# Fitting a nanobody to an enterococcal Mrr domain protein

A surface that mixes greasy side chains with polar ones asks a binder to cover the former without stranding the latter, which lose their hydrogen bonds to water when buried. The site here, a helix with neighboring strands and loops, poses this problem. It belongs to a type IV restriction endonuclease Mrr domain-containing protein from Enterococcus.

Target sequence: MNELLTENEVVEIMMSYLNSQGYTIERYATTTQTGIDIEAFKNGNKICIEAKGATSSMKDSARYGKPFNDNQVKNHIGKAVVAALKVLNQECKDTISAIALPNNATHKKQINEIQTPLKQLGIKVFLVSKDNVLDYF

Starting nanobody: EVQLVESGGGLVQAGGSLRLSCAASGFTFSDNAYGWYRQAPGKQRVVVASISPGGYAFYPDSVKGRFTISRDNAKNTVYLQMNSLKPEDTAVYYCAKIEFEDGKAYEHWGQGTQVTVSS

A model of the two together, with the target as the first chain:
């Protein structure tokens, strides 16, 4: 448990990963902005990504450096799923809607519980660690 | 004046190694992401390494395990260590600054350095 990724760190990692895969980052958002966290393009295809972290970004919080519990993770994934569905509803058909989550047991367990419907809807999931981004489904 | 100057290219035999350097000036180095790109004759410029401001490095599968990007914020320099070079790595290599500002990404390019890998 040496390092827990904040949402801003997940966004930073995802942007560099996408760049390494040939995407151009068109837009990104911080925690204070509305809308999807990352929009990127590769060969005319758009991807929109909603990101969640494993710990609070607020350095003064008593919970800074502590992992989110099961209920918090469930709520964060629920919000990410709603955001991903809005992308599918609002964007053109060729746009990829995706969720980026920390690669840890809690997030992985909960995203696995909804894997089949997410795959049927075409929502991609990335699992993010400090040195790796896994194209999970 | 944003300037990115690549060096360290040259001719090397297959299986050999080269280290490219990219000296940066005219901006705050530590705030930016960087990348290395290459362009072979008649081909499009493609990415071979990316590094975030926080130092998170990523690679396409074609070079993963052979190439390593790094940054030295004290020297305002980005590096590309290239090992186990193959003739297909022959290209002009470019350093790029990737600036993330106001919710957008901007790219600035160096002039390039030639790498030739003989069989």
């Amino acid at each position: 448990m040496n390092e827990l990724l904040t949402e801003n760190e997940v966004v930073e990692i995802m942007m560099s990963y996408l760049n390494s895969q040939g995407y151009t980052i068109e837009r990104y958002a911080t925690t204070t902005q509305t809308g999807i966290d990352i929009e990127a393009f590769k060969n005319g295809n758009k991807i929109c990504i909603e990101a969640k972290g494993a710990t609070s970004s607020m350095k003064d919080s008593a919970r800074y450096g502590k992992p989110f519990n099961d209920n918090q993770v469930k709520n964060h994934i629920g919000k990410a799923v709603v955001a991903a569905l809005k992308v599918l509803n609002q964007e053109c058909k060729d746009t990829i809607s995706a969720i980026a989550l920390p690669n840890n047991a809690t997030h992985k367990k909960q995203i696995n519980e909804i894997q089949t419907p997410l795959k049927q809807l075409g929502i991609k999931v990335f699992l993010v660690s400090k040195d790796n981004v896994l194209d999970y489904f | 004046e944003v300037q990115l100057v690549e060096s360290g290219g040259g001719l090397v035999q297959a299986g050999g190694s080269l280290r490219l350097s990219c000296a940066a000036s005219g901006f705050t180095f530590s705030d930016n992401a960087y990348g290395w790109y290459r362009q072979a004759p008649g081909k499009q410029r493609v990415v071979v390494a990316s590094i975030s401001p926080g130092g998170y490095a990523f690679y396409p599968d074609s070079v993963k395990g052979r190439f390593t990007i790094s940054r030295d914020n004290a020297k305002n320099t980005v590096y590309l260590q290239m090992n186990s070079l193959k003739p297909e790595d022959t290209a002009v290599y470019y350093c790029a600054k990737i600036e993330f500002e106001d919710g957008k990404a901007y790219e600035h390019w160096g002039q390039g350095t030639q790498v030739t890998v003989s069989s």

All structures and binding changes described here are a computational model's predictions, not observations. The nanobody starts with its CDR2 region and nearby framework against the target helix, and its CDR3 loop beside the strand carrying target Tyr28. Each mutant is made from, and compared with, the working design, the best variant so far.

## Y56D and Y59F

Binder Tyr56, in CDR2, rests against target Glu12, Ile13 and Lys130, while binder Tyr59 hydrogen-bonds through its backbone to target Gln21. The model indicates that the pair probably impairs binding severely.

No reliable bound structure emerges, and the working design stays. Aspartate may fit poorly because it replaces a broad ring with a negative charge near target Glu12, though Y59F could also contribute.

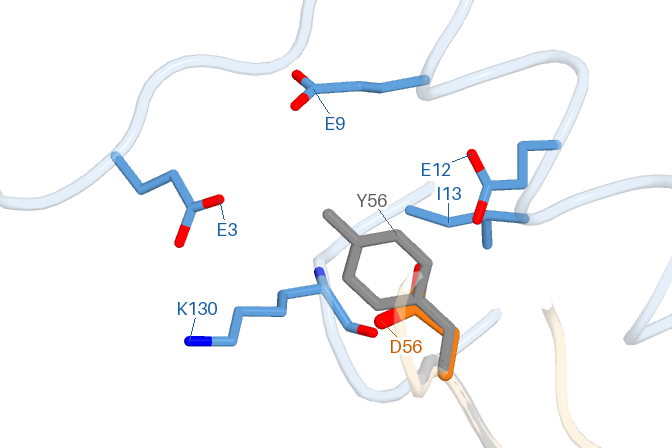
Y56D overlaid on the earlier pose, with the old side chain gray, the new one orange, and target residues including Glu12, Ile13 and Lys130 blue. The close-ups each come from a single predicted structure, whose polar contacts are dashed; the text follows the consensus of the predictions, so the two can differ.

## G54S and F58L

In CDR2, the Gly54 backbone hydrogen-bonds to target Glu12, and Phe58 covers a target patch formed by Ile13, Ser16, Tyr17, Asp131, Asn132 and Val133. With G54S and F58L, the binder is predicted to hold the target far less tightly.

Its placement becomes uncertain, and neither substitution is kept. Serine may restrict a turn that glycine allows, or branched leucine may fit badly where a flat ring lay.

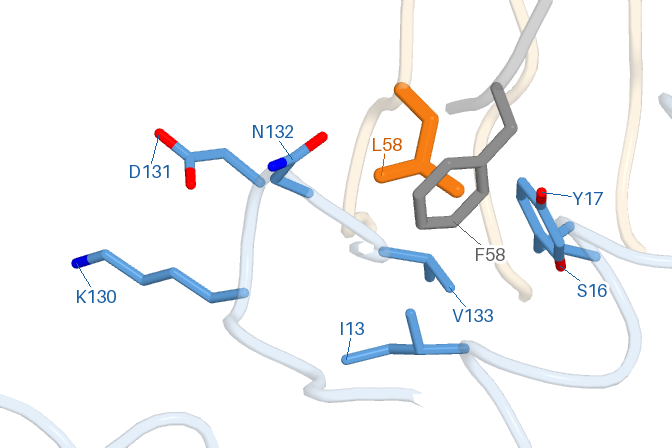
F58L beside target Ile13, Ser16, Tyr17 and Lys130 through Val133.

## S50T and E107M

Ser50 in CDR2 hydrogen-bonds to target Asn19 and sits against target Ser20, while Glu107 in CDR3 only grazes the same asparagine. In the model, these substitutions appear highly detrimental to binding.

The mutant has no dependable pose and is set aside. Threonine retains a hydroxyl, so its extra methyl group may crowd the helix, but the effect of E107M cannot be separated out.

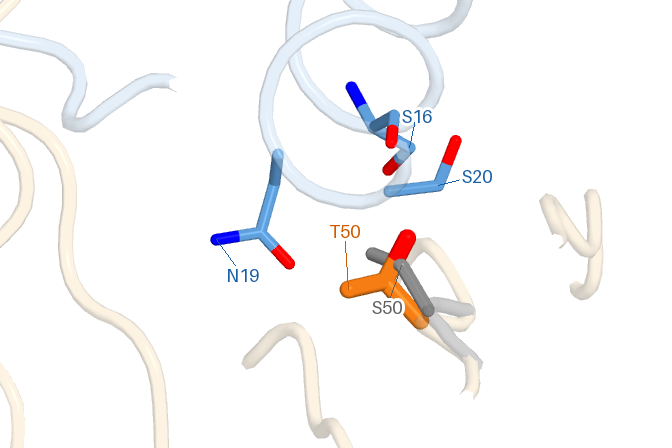
S50T overlaid on the earlier pose, near target Ser16, Asn19 and Ser20.

## F58A

This substitution removes the ring of binder Phe58 from the patch spanning target Ile13, Tyr17 and Val133. The predicted effect on binding is favorable, and the mutant becomes the working design.

Ala58 only brushes target Ser16, Tyr17 and Ser20, but binder Tyr56 now occupies the vacated patch, and binder Ser50 gains contact with target Ser16. Binder Ser52 and Gly54 give up their hydrogen bonds to target Glu12. The likely explanation is that CDR2 settles into a better fit: removing a well-packed side chain can pay when a neighbor takes over its job.

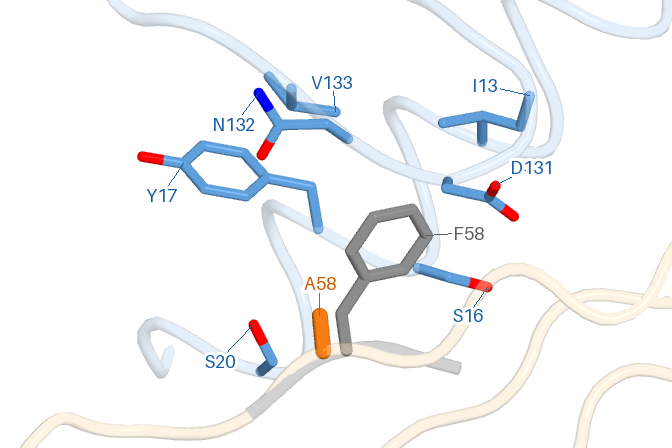
F58A among target Ile13, Ser16, Tyr17, Ser20 and Val133.

## A58L

Binder Ala58, in light contact with the target helix, becomes leucine. The A58L variant is expected to leave this binder much less able to bind the target.

The model cannot place it with confidence, so alanine stays. With binder Tyr56 on the patch, leucine may have nowhere to go. Size alone is an incomplete explanation, since the starting design accommodates the larger phenylalanine; shape probably matters too.

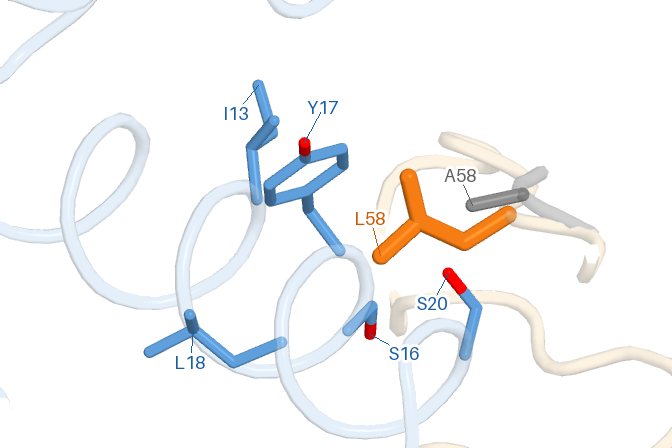
A58L overlaid on the earlier pose, near target Ser16, Tyr17 and Ser20.

## S52Y and F100V

The backbone of binder Ser52 now hydrogen-bonds to target Ser16. Phe100 in CDR3 lies against target Met15 and Tyr28, and its backbone bonds to the latter. By the model's estimate, the pair probably weakens binding greatly.

No trustworthy complex results, and both are dropped. Tyrosine may be too bulky so near the helix, while valine may be too short to replace the ring's packing.

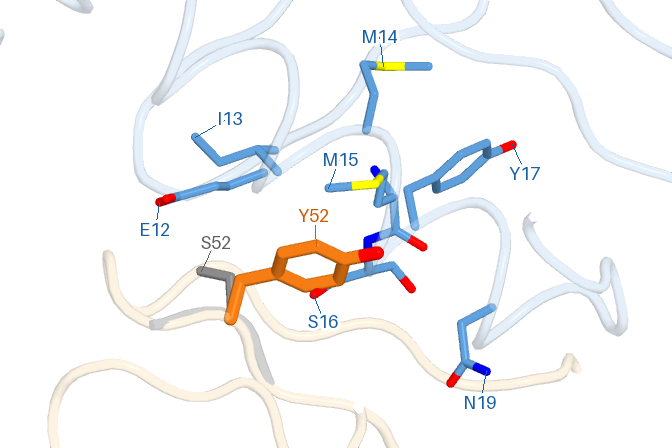
S52Y overlaid on the earlier pose, along target Glu12 through Tyr17 and Asn19.

## Y59F and G103R

Both binder positions act through the main chain: Tyr59 hydrogen-bonds to target Gln21, and Gly103 in CDR3 to the backbone of target Tyr28. With Y59F and G103R, the modelled binder appears to bind much less tightly.

Its pose is unresolved, and the working design stands. Y59F removes only a side-chain hydroxyl, so suspicion falls more on arginine disturbing CDR3, although this mutant does not isolate it.

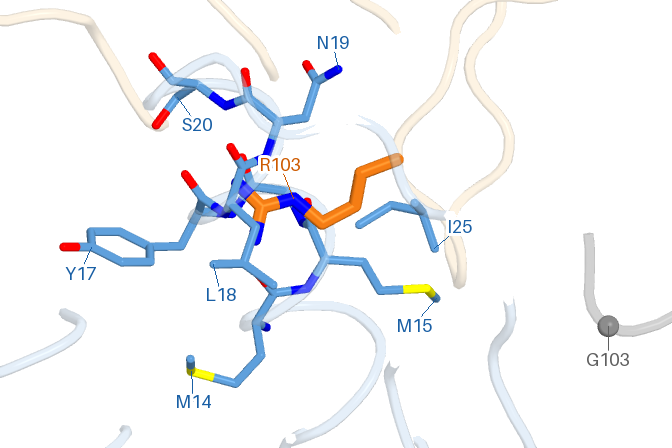
G103R overlaid on the earlier pose, with target Met14 through Ser20 and Ile25.

## S50N and G103S

Binder Ser50 nestles against target Ser16 and Ser20 while bonding to Asn19, and binder Gly103 pairs with the target Tyr28 backbone. These substitutions appear strongly detrimental to predicted binding.

No clear binding arrangement remains, and neither is retained. Both replacements are polar and only modestly larger, suggesting that at least one position has little tolerance for added bulk or altered geometry.

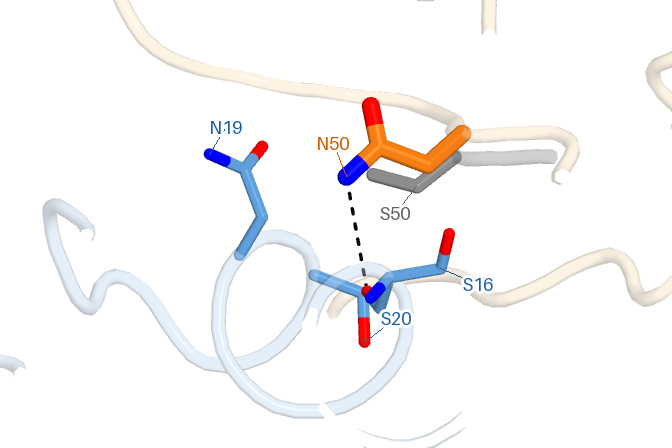
S50N beside target Ser16, Asn19 and Ser20.

## Y56F and A105V

Binder Tyr56 covers the patch around target Ile13, Tyr17 and Val133, and Ala105 in CDR3 touches target Ile25. The computed effect on binding is favorable, and both substitutions join the working design.

Phe56 meets the same target residues as tyrosine did. Val105 keeps target Ile25 and also reaches Tyr28, while binder Ala58 settles against target Tyr17. Valine plausibly buries more nonpolar surface, and phenylalanine may avoid the cost of partly burying a hydroxyl. Either or both could supply the gain.

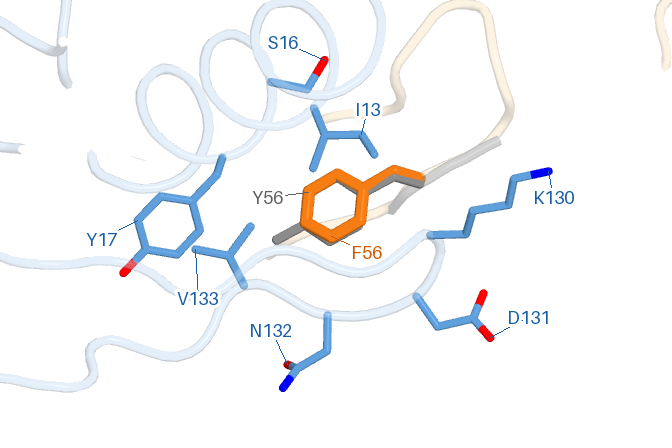
Y56F against target Ile13, Ser16, Tyr17 and Lys130 through Val133.

## S52Y and F56E

Binder Ser52 bonds through its backbone to target Ser16, next to the patch that binder Phe56 covers. This variant is predicted to leave the binder far less able to bind the target.

It yields no convincing pose and is discarded. Glutamate would bring a charge onto nonpolar surface near acidic target Asp131. However, S52Y also features in an earlier heavy loss and may share the blame.

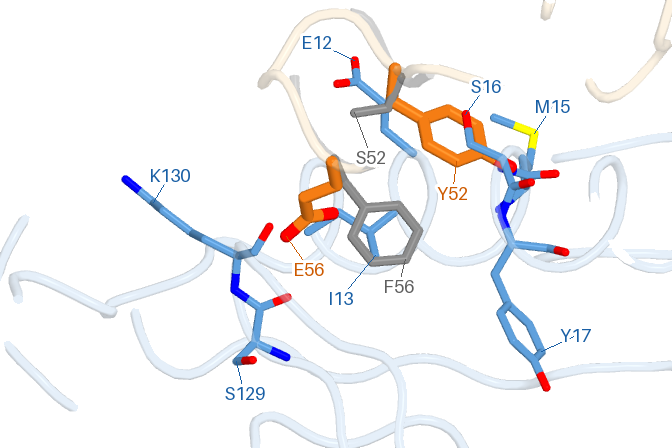
F56E and S52Y overlaid on the earlier pose, near target Glu12, Ile13, Ser16, Tyr17 and Lys130.

## Y34F and F56Y

Tyr34 in CDR1 has no lasting contact with the target, while F56Y returns a hydroxyl to the binder ring covering target Ile13 and Val133. In the prediction, the pair probably impairs binding.

Phe34 likewise makes no steady contact and Tyr56 covers the same patch, but binder Ala58 loses its packing against target Tyr17. This mirrors the change seen with Y56F and A105V and suggests a preference for phenylalanine, though Y34F may act indirectly. The working design is unchanged.

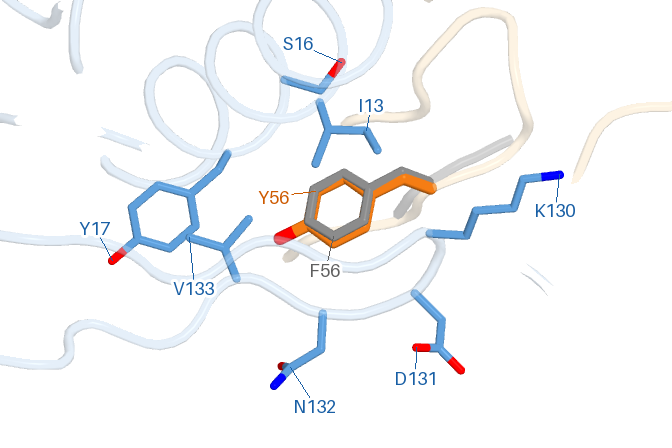
F56Y beside target Ile13, Tyr17, Asp131 and Val133.

## S50L

Binder Ser50 touches target Ser16 and Ser20 and hydrogen-bonds to target Asn19 and the Ser20 backbone. With S50L, the binder is expected to bind far less tightly.

No credible complex emerges, so serine stays. This substitution isolates position 50: leucine has no hydroxyl and probably overfills the space. Crowding would also fit the losses in the threonine and asparagine mutants.

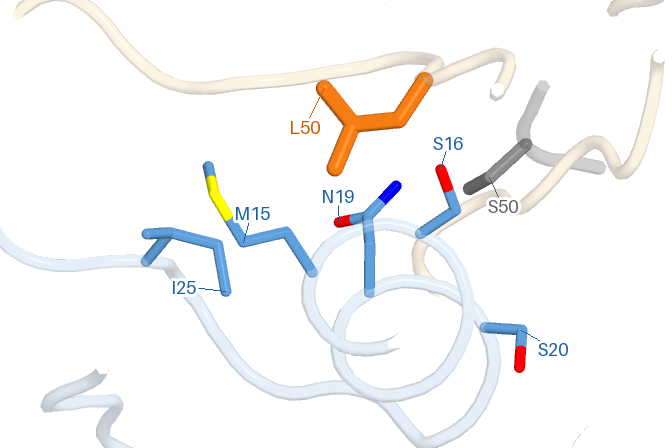
S50L near target Met15, Ser16, Asn19, Ser20 and Ile25.

## G103F

Binder Gly103, paired backbone to backbone with target Tyr28, gains an aromatic side chain. G103F appears very detrimental to computed binding and is not kept.

Phe103 lies against target Arg27, but the backbone pairing disappears. So do the hydrogen bonds from binder Glu101 to target Tyr28 and from binder Ser50 to the target Ser20 backbone. The new packing seems to come at the price of misaligning the wider interface.

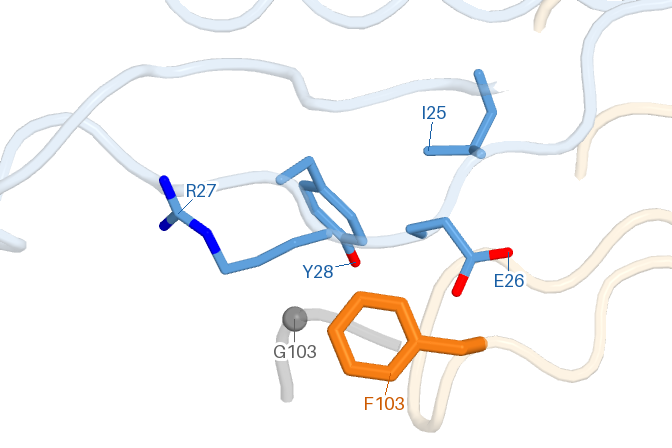
G103F with the earlier binder overlaid on the new pose, beside target Ile25 through Tyr28.

## G103K

Lysine replaces the same binder glycine opposite the target Tyr28 backbone. The predicted effect is unfavorable, though milder than that of phenylalanine.

Lys103 preserves the backbone bond and adds contact with target Gln33, so the contacts do not explain the loss. The loop may prefer backbone angles that come more easily to glycine, which stays.

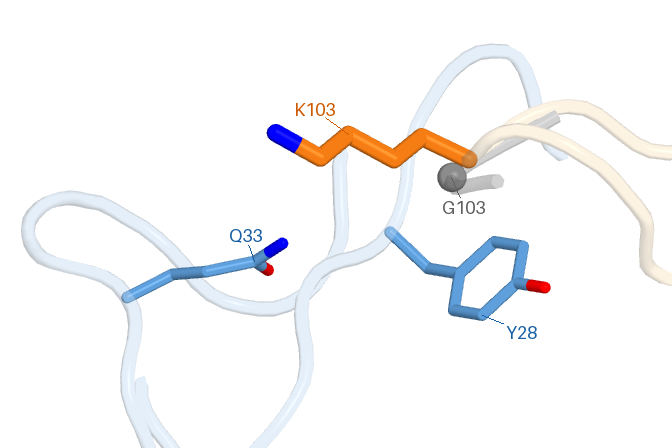
G103K beside target Tyr28 and Gln33.

## S50M and S52P

Both binder serines engage the target helix, Ser50 by hydrogen bonds to Asn19 and Ser20, and Ser52 by a backbone bond to Ser16. On the model's evidence, this variant is thought to leave the binder much less able to bind.

Its position on the target is uncertain, and both serines remain. Methionine may crowd the helix, while proline removes a backbone NH and constrains the loop. Either could be enough.

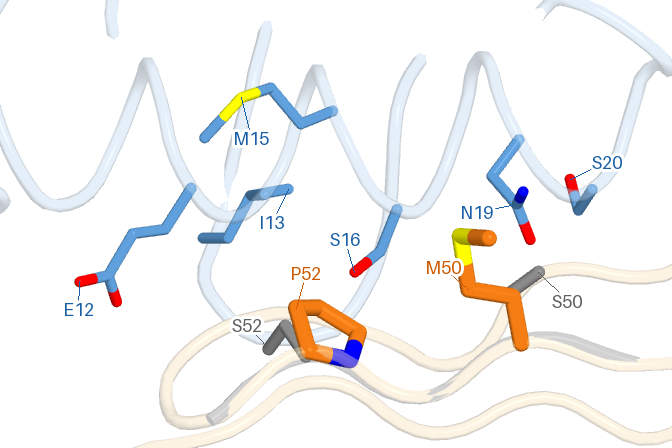
S50M and S52P overlaid on the earlier pose, near target Glu12, Ser16, Asn19 and Ser20.

## G103E

Binder Gly103, the main-chain partner of target Tyr28, becomes acidic. According to the model, G103E probably impairs binding sharply.

There is no reliable pose to inspect, and glycine is retained. Aromatic, positive and negative side chains each lose here on their own, which points to the loss of glycine as a shared cause, with the replacement influencing the severity.

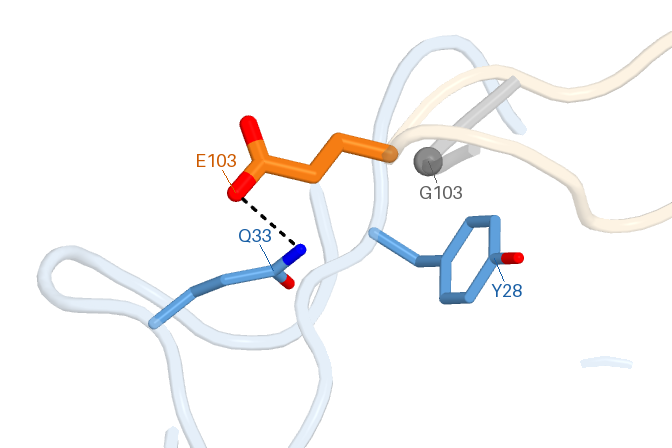
G103E near target Tyr28 and Gln33.

## F56D and G103V

Binder Phe56 covers the patch around target Ile13, and binder Gly103 bonds to the target Tyr28 backbone. With F56D and G103V, the binder is computed to bind far less tightly.

The model finds no settled arrangement, and the mutant is dropped. Aspartate is costly to bury, and β-branched valine restricts the backbone, so both CDR2 and CDR3 may suffer.

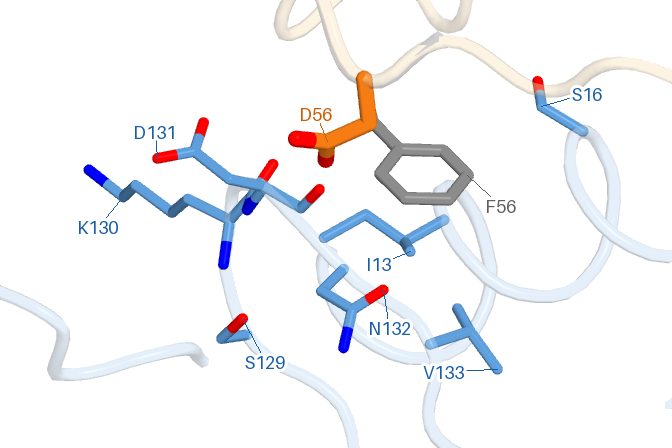
F56D overlaid on the earlier pose, near target Ile13, Ser16 and Ser129 through Val133.

## Y59S and E101R

Tyr59 in CDR2 and Glu101 in CDR3 hydrogen-bond through their backbones to target Gln21 and Tyr28, respectively. The pair appears beneficial to predicted binding and enters the working design.

Ser59 and Arg101 keep those bonds, while packing lapses between binder Ser50 and target Ser16, and between binder Ala58 and target Tyr17. These contacts do not account for the gain. Arginine may better complement acidic target residues such as Glu26, but neither substitution is tested alone.

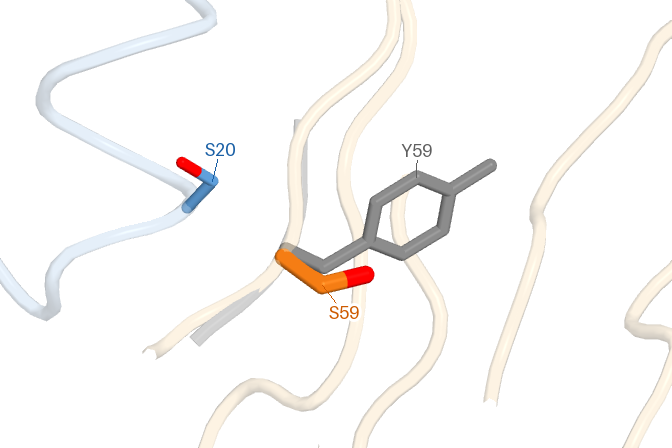
Y59S near target Ser20.

## The resulting design

The best design overall carries Y56F, F58A, Y59S, E101R and A105V. It is predicted to bind far better than the starting nanobody, and its interface is modelled with confidence.

Final sequence: EVQLVESGGGLVQAGGSLRLSCAASGFTFSDNAYGWYRQAPGKQRVVVASISPGGFAASPDSVKGRFTISRDNAKNTVYLQMNSLKPEDTAVYYCAKIEFRDGKVYEHWGQGTQVTVSS

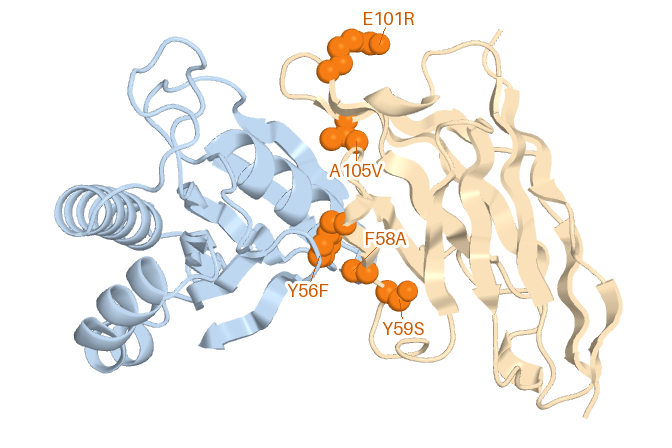
The final complex, with the target pale blue, the binder pale orange, and side chains that differ from the start as orange spheres.

## What this target wants from a binder

The predictions favor an aromatic ring at binder position 56, probably best as phenylalanine, over target Ile13, Tyr17 and Val133, with alanine at position 58 leaving it room. Against target Asn19 and Ser20 they favor the binder's small, hydrogen-bonding Ser50, supported by framework Tyr37 and Val47.

In CDR3, the favored design has Phe100 against target Met15 and Tyr28, Gly103 paired with that tyrosine's backbone, and a compact nonpolar Val105 on target Ile25. Binder positions 59 and 101 bond through the main chain and allow side-chain changes, with serine and arginine favored as a pair.

The predictions argue against enlarging binder Ser50, replacing Gly103 or placing leucine at 58. On the less direct evidence of paired substitutions, they also disfavor acids at 56, tyrosine or proline at 52, and valine at 100.